The target is the beta subunit of a C-deglycosylation enzyme from Micrococcales, or possibly one domain of it.

Target sequence: MLASQIIEPGTLVATNDRVSVSVRMPWYRSLPLSSLTGIALSIDGVDVPRESITWKTTDGGSYLLDELAPRHDKWWFVLDSARIEGDLPDLPHGTEYEVHVHIGLHIPYLPVGEGFITIEEQDKKTMEMQMAL

The starting design is a 69-residue minibinder: GSERELRTYMRWYEANYDQYINEERDYERLVAEGGPDSPKAQEELEFVRDARALTEDFKRKVERLKAQQ

A model of the two together, with the target as the first chain:
């Protein structure tokens, strides 16, 4: 149910060999960025290199995936979108592409031994590639 | 040992405290959008109460472990 609501339609943008898309929280409660355990983005089956991916928050923050683990102080709220952006050679705008997003989360506020409950969700949507303005 | 256990429970306390604070932020936004009697605000208020209760439970555990040091 929540998986099909991750990718926001019409938000696929490419510029300067970067691609980005907006995503919504696939959990029913807001979580800190440190809860993000696995993030993958691909366009028509072409993977965006994980090391190039940044997570962007509505307040203007931008974080490489390896910077997320200590970020207990920044939050992804259920009412807000975030952007996932990363390296991909420029693709023609005005053409439709299949966007595939995978998001892993752990739930830090629920004790399960010494670990966390982990949620794995994915979404796919086809949409037109747009140019940033 | 007991130092590891204390650090673990302090981490759980901090996570639940942070959750409680941010559930309050969500509640405030939902009240501003639809009023305190709206279904979403009422549901979120339950999340606030749950987070507060868990925070207190972990706080007590941390206090017990510190007293054993």
């Amino acid at each position: 149910m929540l998986a099909s609501q991750i990718i926001e339609p019409g938000t696929l943008v490419a510029t300067n060999d970067r691609v980005s898309v907006s995503v919504r929280m696939p959990w029913y409660r807001s979580l800190p960025l440190s809860s993000l355990t696995g993030i993958a983005l691909s366009i028509d089956g072409v993977d965006v290199p994980r090391e190039s991916i940044t997570w962007k928050t509505t307040d203007g923050g931008s974080y490489l995936l390896d910077e997320l683990a200590p970020r207990h102080d920044k939050w992804w709220f259920v009412l807000d979108s975030a952007r996932i952006e990363g390296d991909l050679p420029d693709l023609p705008h005005g053409t439709e592409y299949e966007v595939h997003v995978h998001i892993g989360l752990h739930i830090p506020y629920l004790p399960v031994g010494e670990g966390f409950i982990t949620i794995e969700e994915q979404d796919k949507k086809t949409m037109e590639m747009q140019m940033a303005l | 040992g007991s130092e590891r256990e204390l650090r673990t429970y302090m981490r759980w306390y901090e996570a639940n405290y942070d959750q409680y604070i941010n559930e309050e932020r969500d509640y405030e936004r939902l009240v501003a959008e639809g009023g305190p009697d709206s279904p979403k605000a009422q549901e979120e208020l339950e999340f606030v109460r749950d987070a507060r209760a868990l925070t207190e439970d972990f706080k007590r555990k941390v206090e017990r472990l510190k007293a054993q040091q």

The site is made of target loops, including Tyr28 to Leu31, Trp75 to Asp80, and Pro108 to Phe116. The binder meets them mainly with its first helix, helped by its second. All structures and binding outcomes here are computed, not measured. Each mutant is built on, and compared with, the best design so far, called the reference.

Following R29V/F47D, how does binding compare with the reference?

Prediction: It is far worse. In the reference, binder Arg29 forms a salt bridge with target Asp80, and binder Phe47 rests against target Tyr28 and Arg29. The mutant cannot be placed reliably on the target. Valine cannot pair with an acid and aspartate offers little packing surface, so either substitution could be responsible.

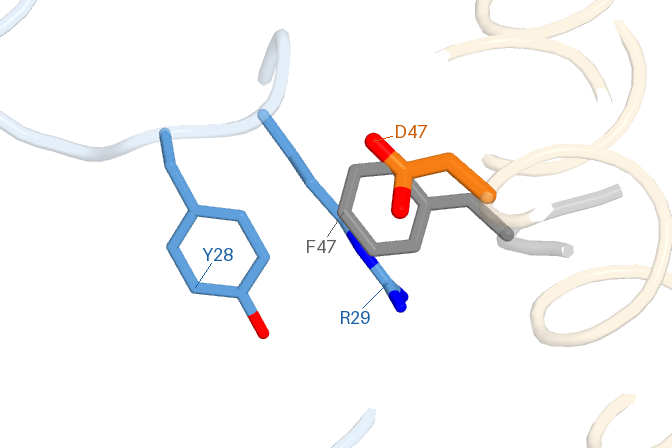
F47D beside target Tyr28 and Arg29, with the old side chain gray, the new one orange and target residues blue. Only one of the repeated predictions is pictured each time, with dashes for its possible hydrogen bonds; a bond that most other predictions lack is treated as absent in the text.

Does Q19E/F47M confer improved recognition of the target?

Prediction: No, recognition worsens greatly. Binder Gln19 hydrogen-bonds to the backbone of target Ser30 and lies against Trp75 and Tyr109. The mutant's position is uncertain, but glutamate would bring a charge among those rings and lose the amide's hydrogen-bond donor. Methionine also removes the ring at binder position 47.

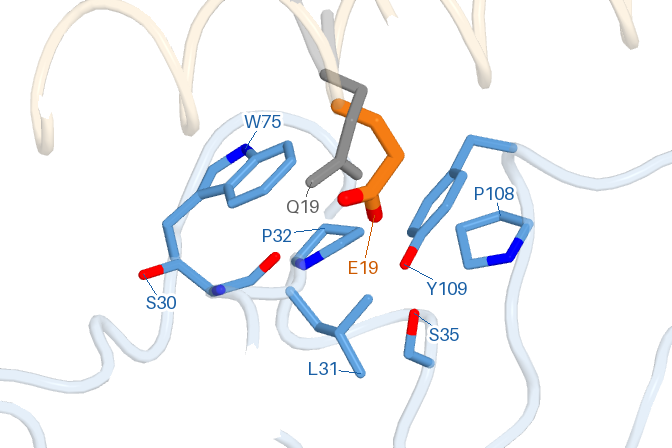
Q19E, laid onto the reference pose, near target Ser30, Trp75 and Tyr109.

Is the effect of Q19M/E23D on affinity positive, negative, or null?

Prediction: Strongly negative, with no dependable model of the complex. Methionine approximates the size of binder Gln19 but cannot replace its hydrogen bond. Binder Glu23 forms a salt bridge with target Arg29, which the shorter aspartate may struggle to reach.

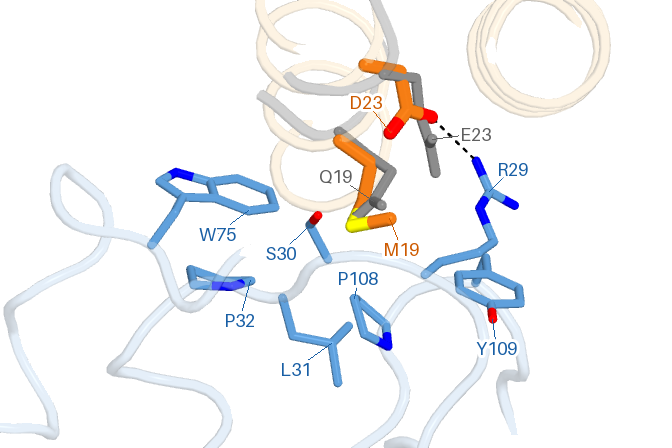
Q19M/E23D near target Arg29, Ser30, Trp75 and Tyr109.

In the computational model, does N22Y/F47D tighten or loosen the complex?

Prediction: It loosens the complex greatly, leaving the binder's placement unresolved. Binder Asn22 fits against target Trp75 and Phe77, where tyrosine may be too bulky. Aspartate again replaces binder Phe47, however, so the loss cannot be assigned to the tyrosine.

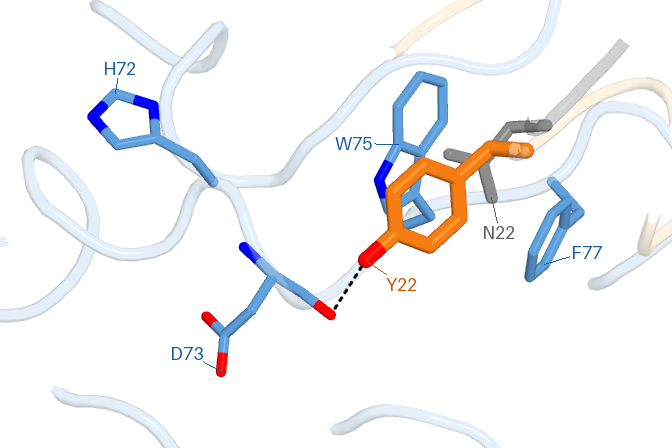
N22Y near target Trp75 and Phe77.

Would A15D/F47W hurt the binder's grip on the target?

Prediction: Yes, it would weaken binding. Binder Ala15 sits against target Pro108, where aspartate would put a charge with no obvious partner. Tryptophan keeps binder position 47 aromatic but may crowd target Tyr28 and Arg29. Both explanations are tentative, since no trustworthy pose emerges.

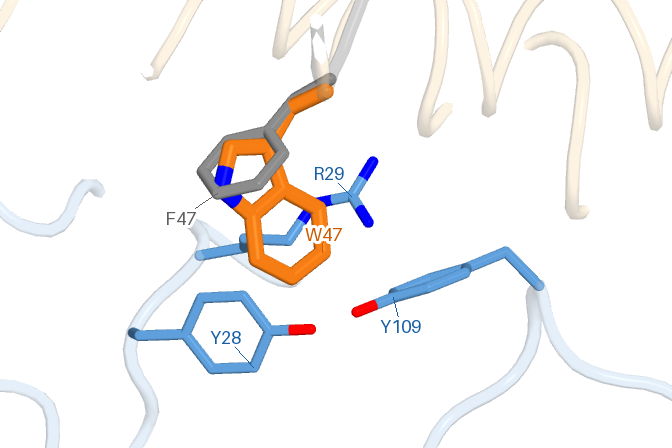
F47W, laid onto the reference pose, near target Tyr28, Arg29 and Tyr109.

Is Q19Y/N22R worse at binding the target than the reference?

Prediction: Yes, far worse, and its docking is uncertain. Binder Gln19 and Asn22 are modest amides about a helical turn apart, both touching target Trp75. Enlarging them may overfill that space and disrupt the hydrogen bond to target Ser30. The starting design remains the reference.

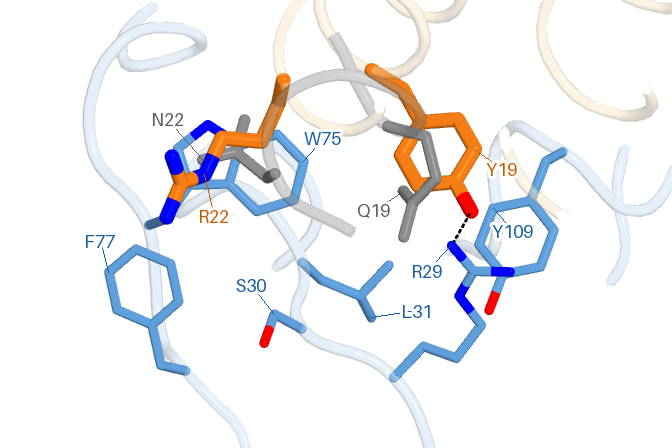
Q19Y/N22R near target Ser30, Trp75, Phe77 and Tyr109.

Following E14R/L54M, how does binding compare with the reference?

Prediction: It is better. Binder position 14 has no persistent target contact before or after. Leu54, on the second helix, grazes target Tyr109, whereas Met54 grazes target Arg29. The pose shifts: binder Asn16 and Gln19 gain hydrogen bonds to target Arg29, while binder Glu23 loses its salt bridge and Asp26 its hydrogen bond to target Ser30. These exchanges do not clearly explain the gain. Both substitutions are carried forward.

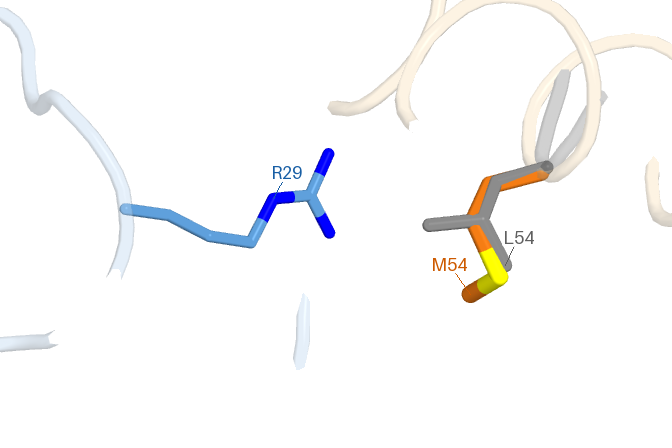
L54M near target Arg29, with the old binder laid onto the new pose.

Does N16L/E43I confer improved recognition of the target?

Prediction: No, recognition worsens greatly. In the reference, binder Asn16 hydrogen-bonds to target Arg29 and rests on Tyr109, while binder Glu43 touches target Leu79. Leucine cannot make that hydrogen bond, and isoleucine may seat differently against Leu79. The mutant has no reliable pose to show which matters.

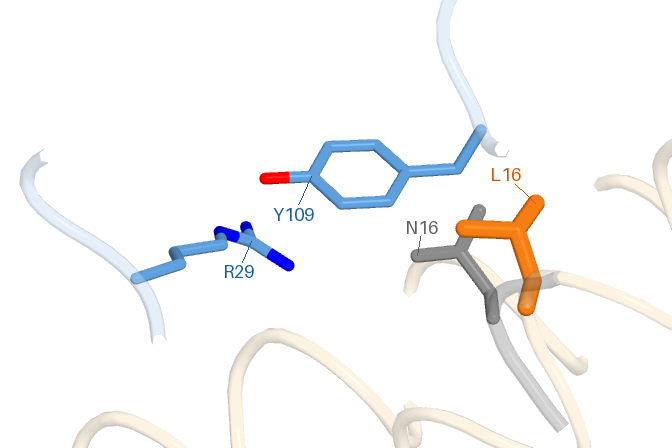
N16L near target Arg29 and Tyr109.

Is the effect of T8V/A15N on affinity positive, negative, or null?

Prediction: Strongly positive. Binder Thr8 only brushes target Gly113, whereas Val8 packs against Glu114. Binder Asn15 keeps alanine's contact with target Pro108, though not with Tyr109, and adds a hydrogen bond to the Pro108 backbone. Elsewhere, binder Trp12 gains contact with target Phe116, and binder Gln19 returns to Tyr109 as it and Asn16 lose their hydrogen bonds to target Arg29. The two substitutions plausibly anchor the first helix along this loop, though their shares are unknown. This mutant becomes the reference.

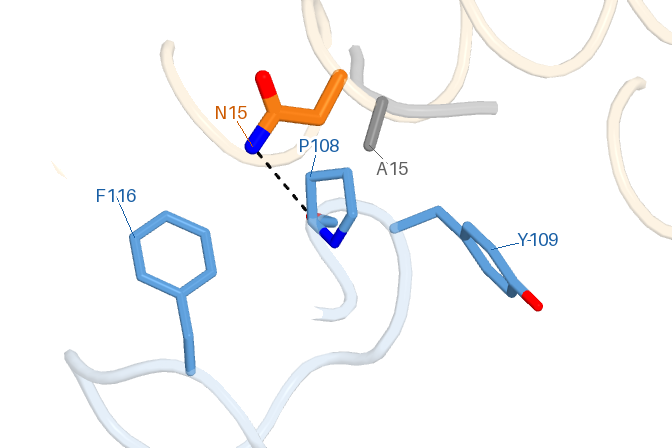
A15N near target Pro108, Tyr109 and Phe116.

In the computational model, does L30F/A51Q tighten or loosen the complex?

Prediction: Neither; binding is about the same. Binder Leu30 touches target Leu79, and phenylalanine reaches Val78 as well. Binder Ala51 scarcely meets target Arg29, while glutamine hydrogen-bonds to it and lies against Tyr109. Extra contacts evidently need not bring a net gain, and neither substitution is kept.

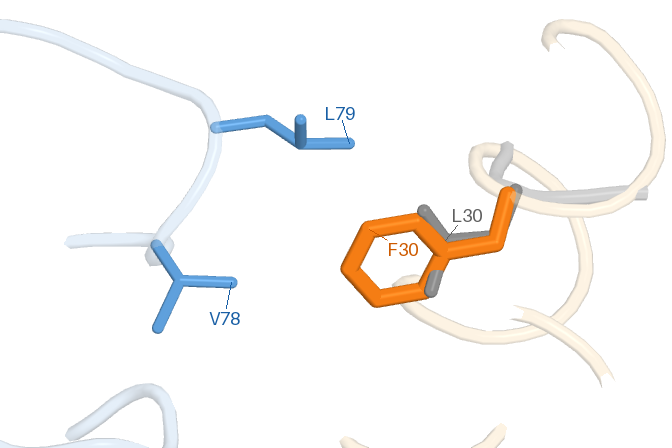
L30F beside target Val78 and Leu79.

Would W12L/F47H hurt the binder's grip on the target?

Prediction: No, it would improve it. Binder Trp12 spreads over target Pro108, Leu110, Pro111 and Phe116 and hydrogen-bonds to the Gly113 backbone, whereas Leu12 keeps only Pro111. Binder His47 retains phenylalanine's packing against target Tyr28 and Arg29. The contacts do not explain the improvement, although a smaller residue at position 12 might let the loop settle more easily. Both substitutions enter the reference.

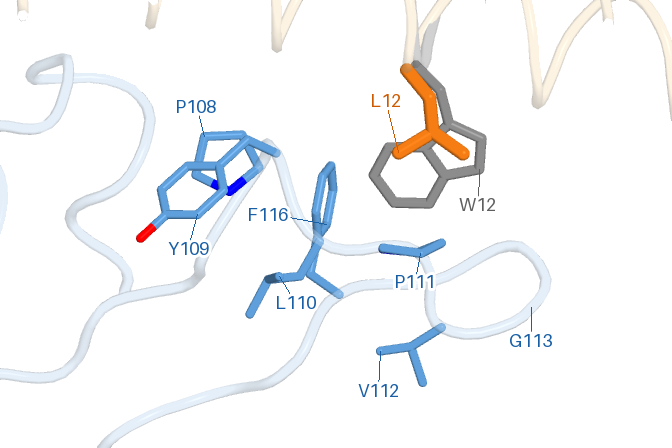
W12L near target Pro108, Leu110, Pro111, Gly113 and Phe116.

Is R11L/N15D worse at binding the target than the reference?

Prediction: Yes, far worse, with no convincing bound arrangement. Binder Arg11 now hydrogen-bonds to the backbone of target Glu114 and leans on Phe116, while binder Asn15 bonds to the Pro108 backbone. Neither new side chain normally donates hydrogen bonds, so both links are probably lost. Proline's backbone offers only a carbonyl oxygen, a poor partner for aspartate.

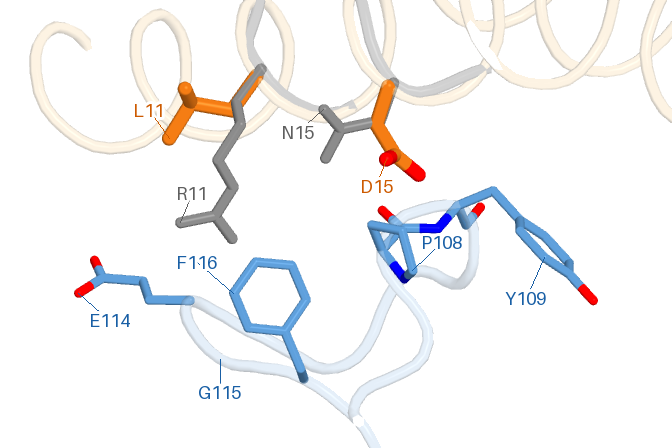
R11L/N15D, laid onto the reference pose, near target Pro108, Glu114 and Phe116.

Following R4N/Q19Y, how does binding compare with the reference?

Prediction: It is far worse, and the mutant cannot be positioned with confidence. Binder Arg4 forms a salt bridge with target Glu114, which the short, neutral asparagine cannot reproduce. Tyrosine again displaces binder Gln19 from between target Ser30, Trp75 and Tyr109. Either loss could be enough.

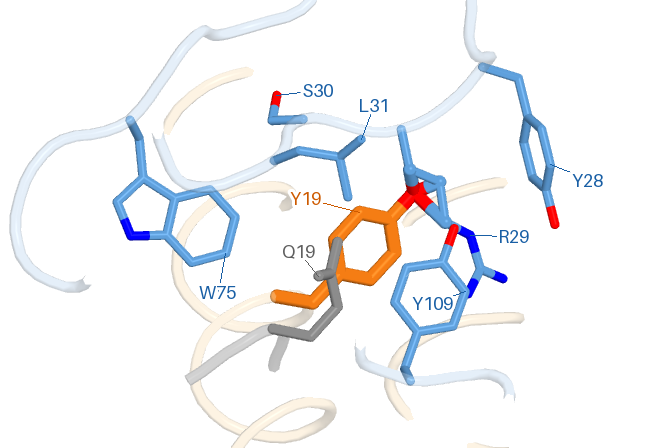
Q19Y near target Ser30, Trp75 and Tyr109.

Does R11K/N16Q confer improved recognition of the target?

Prediction: No, recognition worsens greatly, and the pose becomes uncertain. Binder Arg11 and Asn16 hydrogen-bond to the backbones of target Glu114 and Tyr109, respectively. Lysine keeps the charge but lacks arginine's flat, branched tip, and glutamine moves the amide one carbon farther out. At least one of these positions seems to need a precise shape as well as the appropriate chemistry.

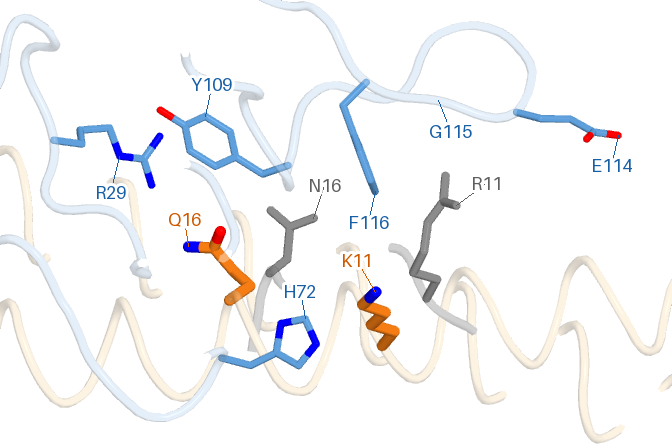
R11K/N16Q near target Tyr109, Glu114 and Phe116.

Is the effect of D18N/M54L on affinity positive, negative, or null?

Prediction: Essentially null. Binder position 18 only skims target Trp75, whether charged or neutral. Binder Met54 lightly touches target Tyr109, Leu110 and Pro111, and leucine keeps just a faint contact with Tyr109. Both positions appear peripheral, suggesting that Met54 is dispensable in this background. The reference is unchanged.

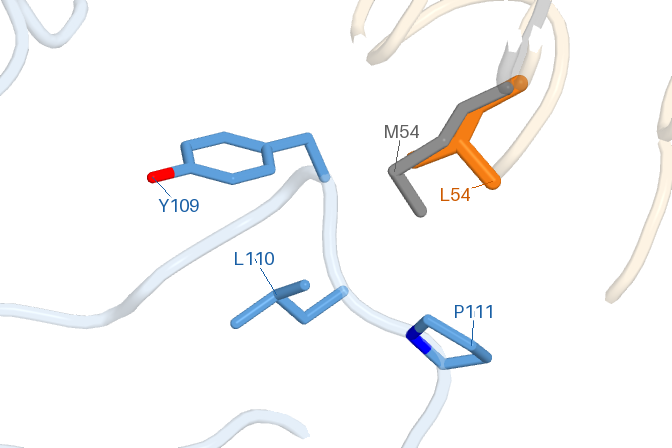
M54L near target Tyr109, Leu110 and Pro111.

In the computational model, does N22R/H47R tighten or loosen the complex?

Prediction: It loosens the complex greatly. Binder Arg22 keeps asparagine's contact with target Trp75 but loses Phe77, and binder Arg47 keeps histidine's contact with target Arg29 but loses Tyr28. The pose shifts, taking binder Arg25 off target Phe77 and binder Arg29 off target Leu79. The long arginines may fit poorly, and Arg47 may also be repelled by target Arg29.

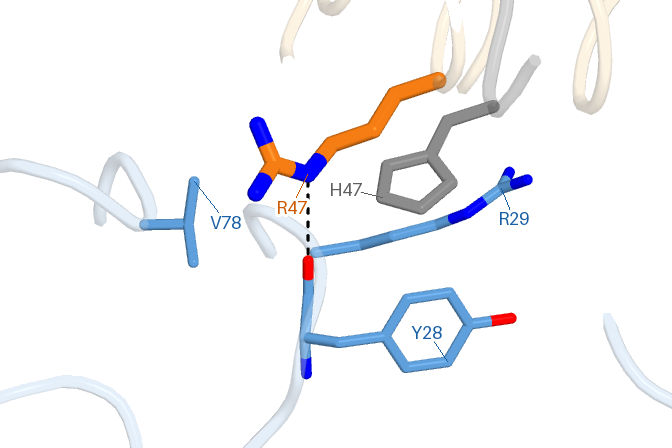
H47R near target Tyr28, Arg29 and Val78.

The best design overall carries T8V/W12L/E14R/A15N/F47H/L54M. It is predicted to bind far better than the starting design, and its interface is modelled with confidence.

Final sequence: GSERELRVYMRLYRNNYDQYINEERDYERLVAEGGPDSPKAQEELEHVRDARAMTEDFKRKVERLKAQQ

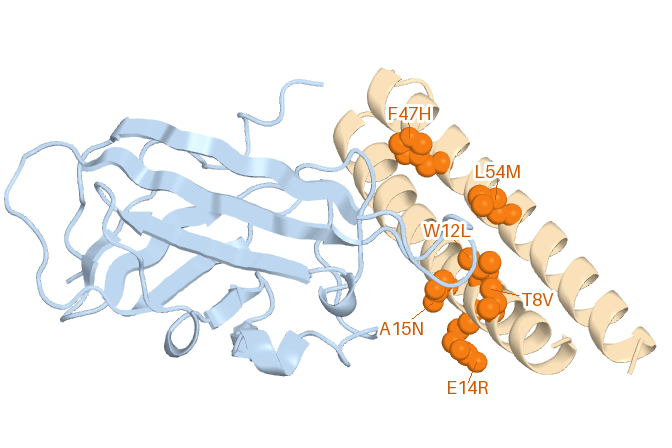
The whole final complex, with the target pale blue, the binder pale orange and the side chains that differ from the start as orange spheres.

What does this target want from a binder?

The predictions favor a helix whose side chains hydrogen-bond to the backbone of the target's loops: binder Arg11 to target Glu114, Asn15 to Pro108, Asn16 to Tyr109, and Gln19 to Ser30. Around these, the favored design has salt bridges from binder Arg4 to target Glu114, binder Glu23 to target Arg29, and binder Arg29 to target Asp80.

For packing, the predictions favor moderate sizes: binder Val8 against target Glu114, Leu12 against Pro111, Asn22 against Trp75 and Phe77, and a compact ring, histidine or phenylalanine, at binder position 47 against target Tyr28 and Arg29. Binder positions 18, 30, 51 and 54 appear more tolerant.

The predictions argue against replacing Gln19, placing aspartate at 15, enlarging Asn22, or using aspartate, methionine, tryptophan or arginine at 47. Even conservative changes at 11 and 16 look risky. Because every substitution is tested with a partner, these preferences for single positions remain inferences.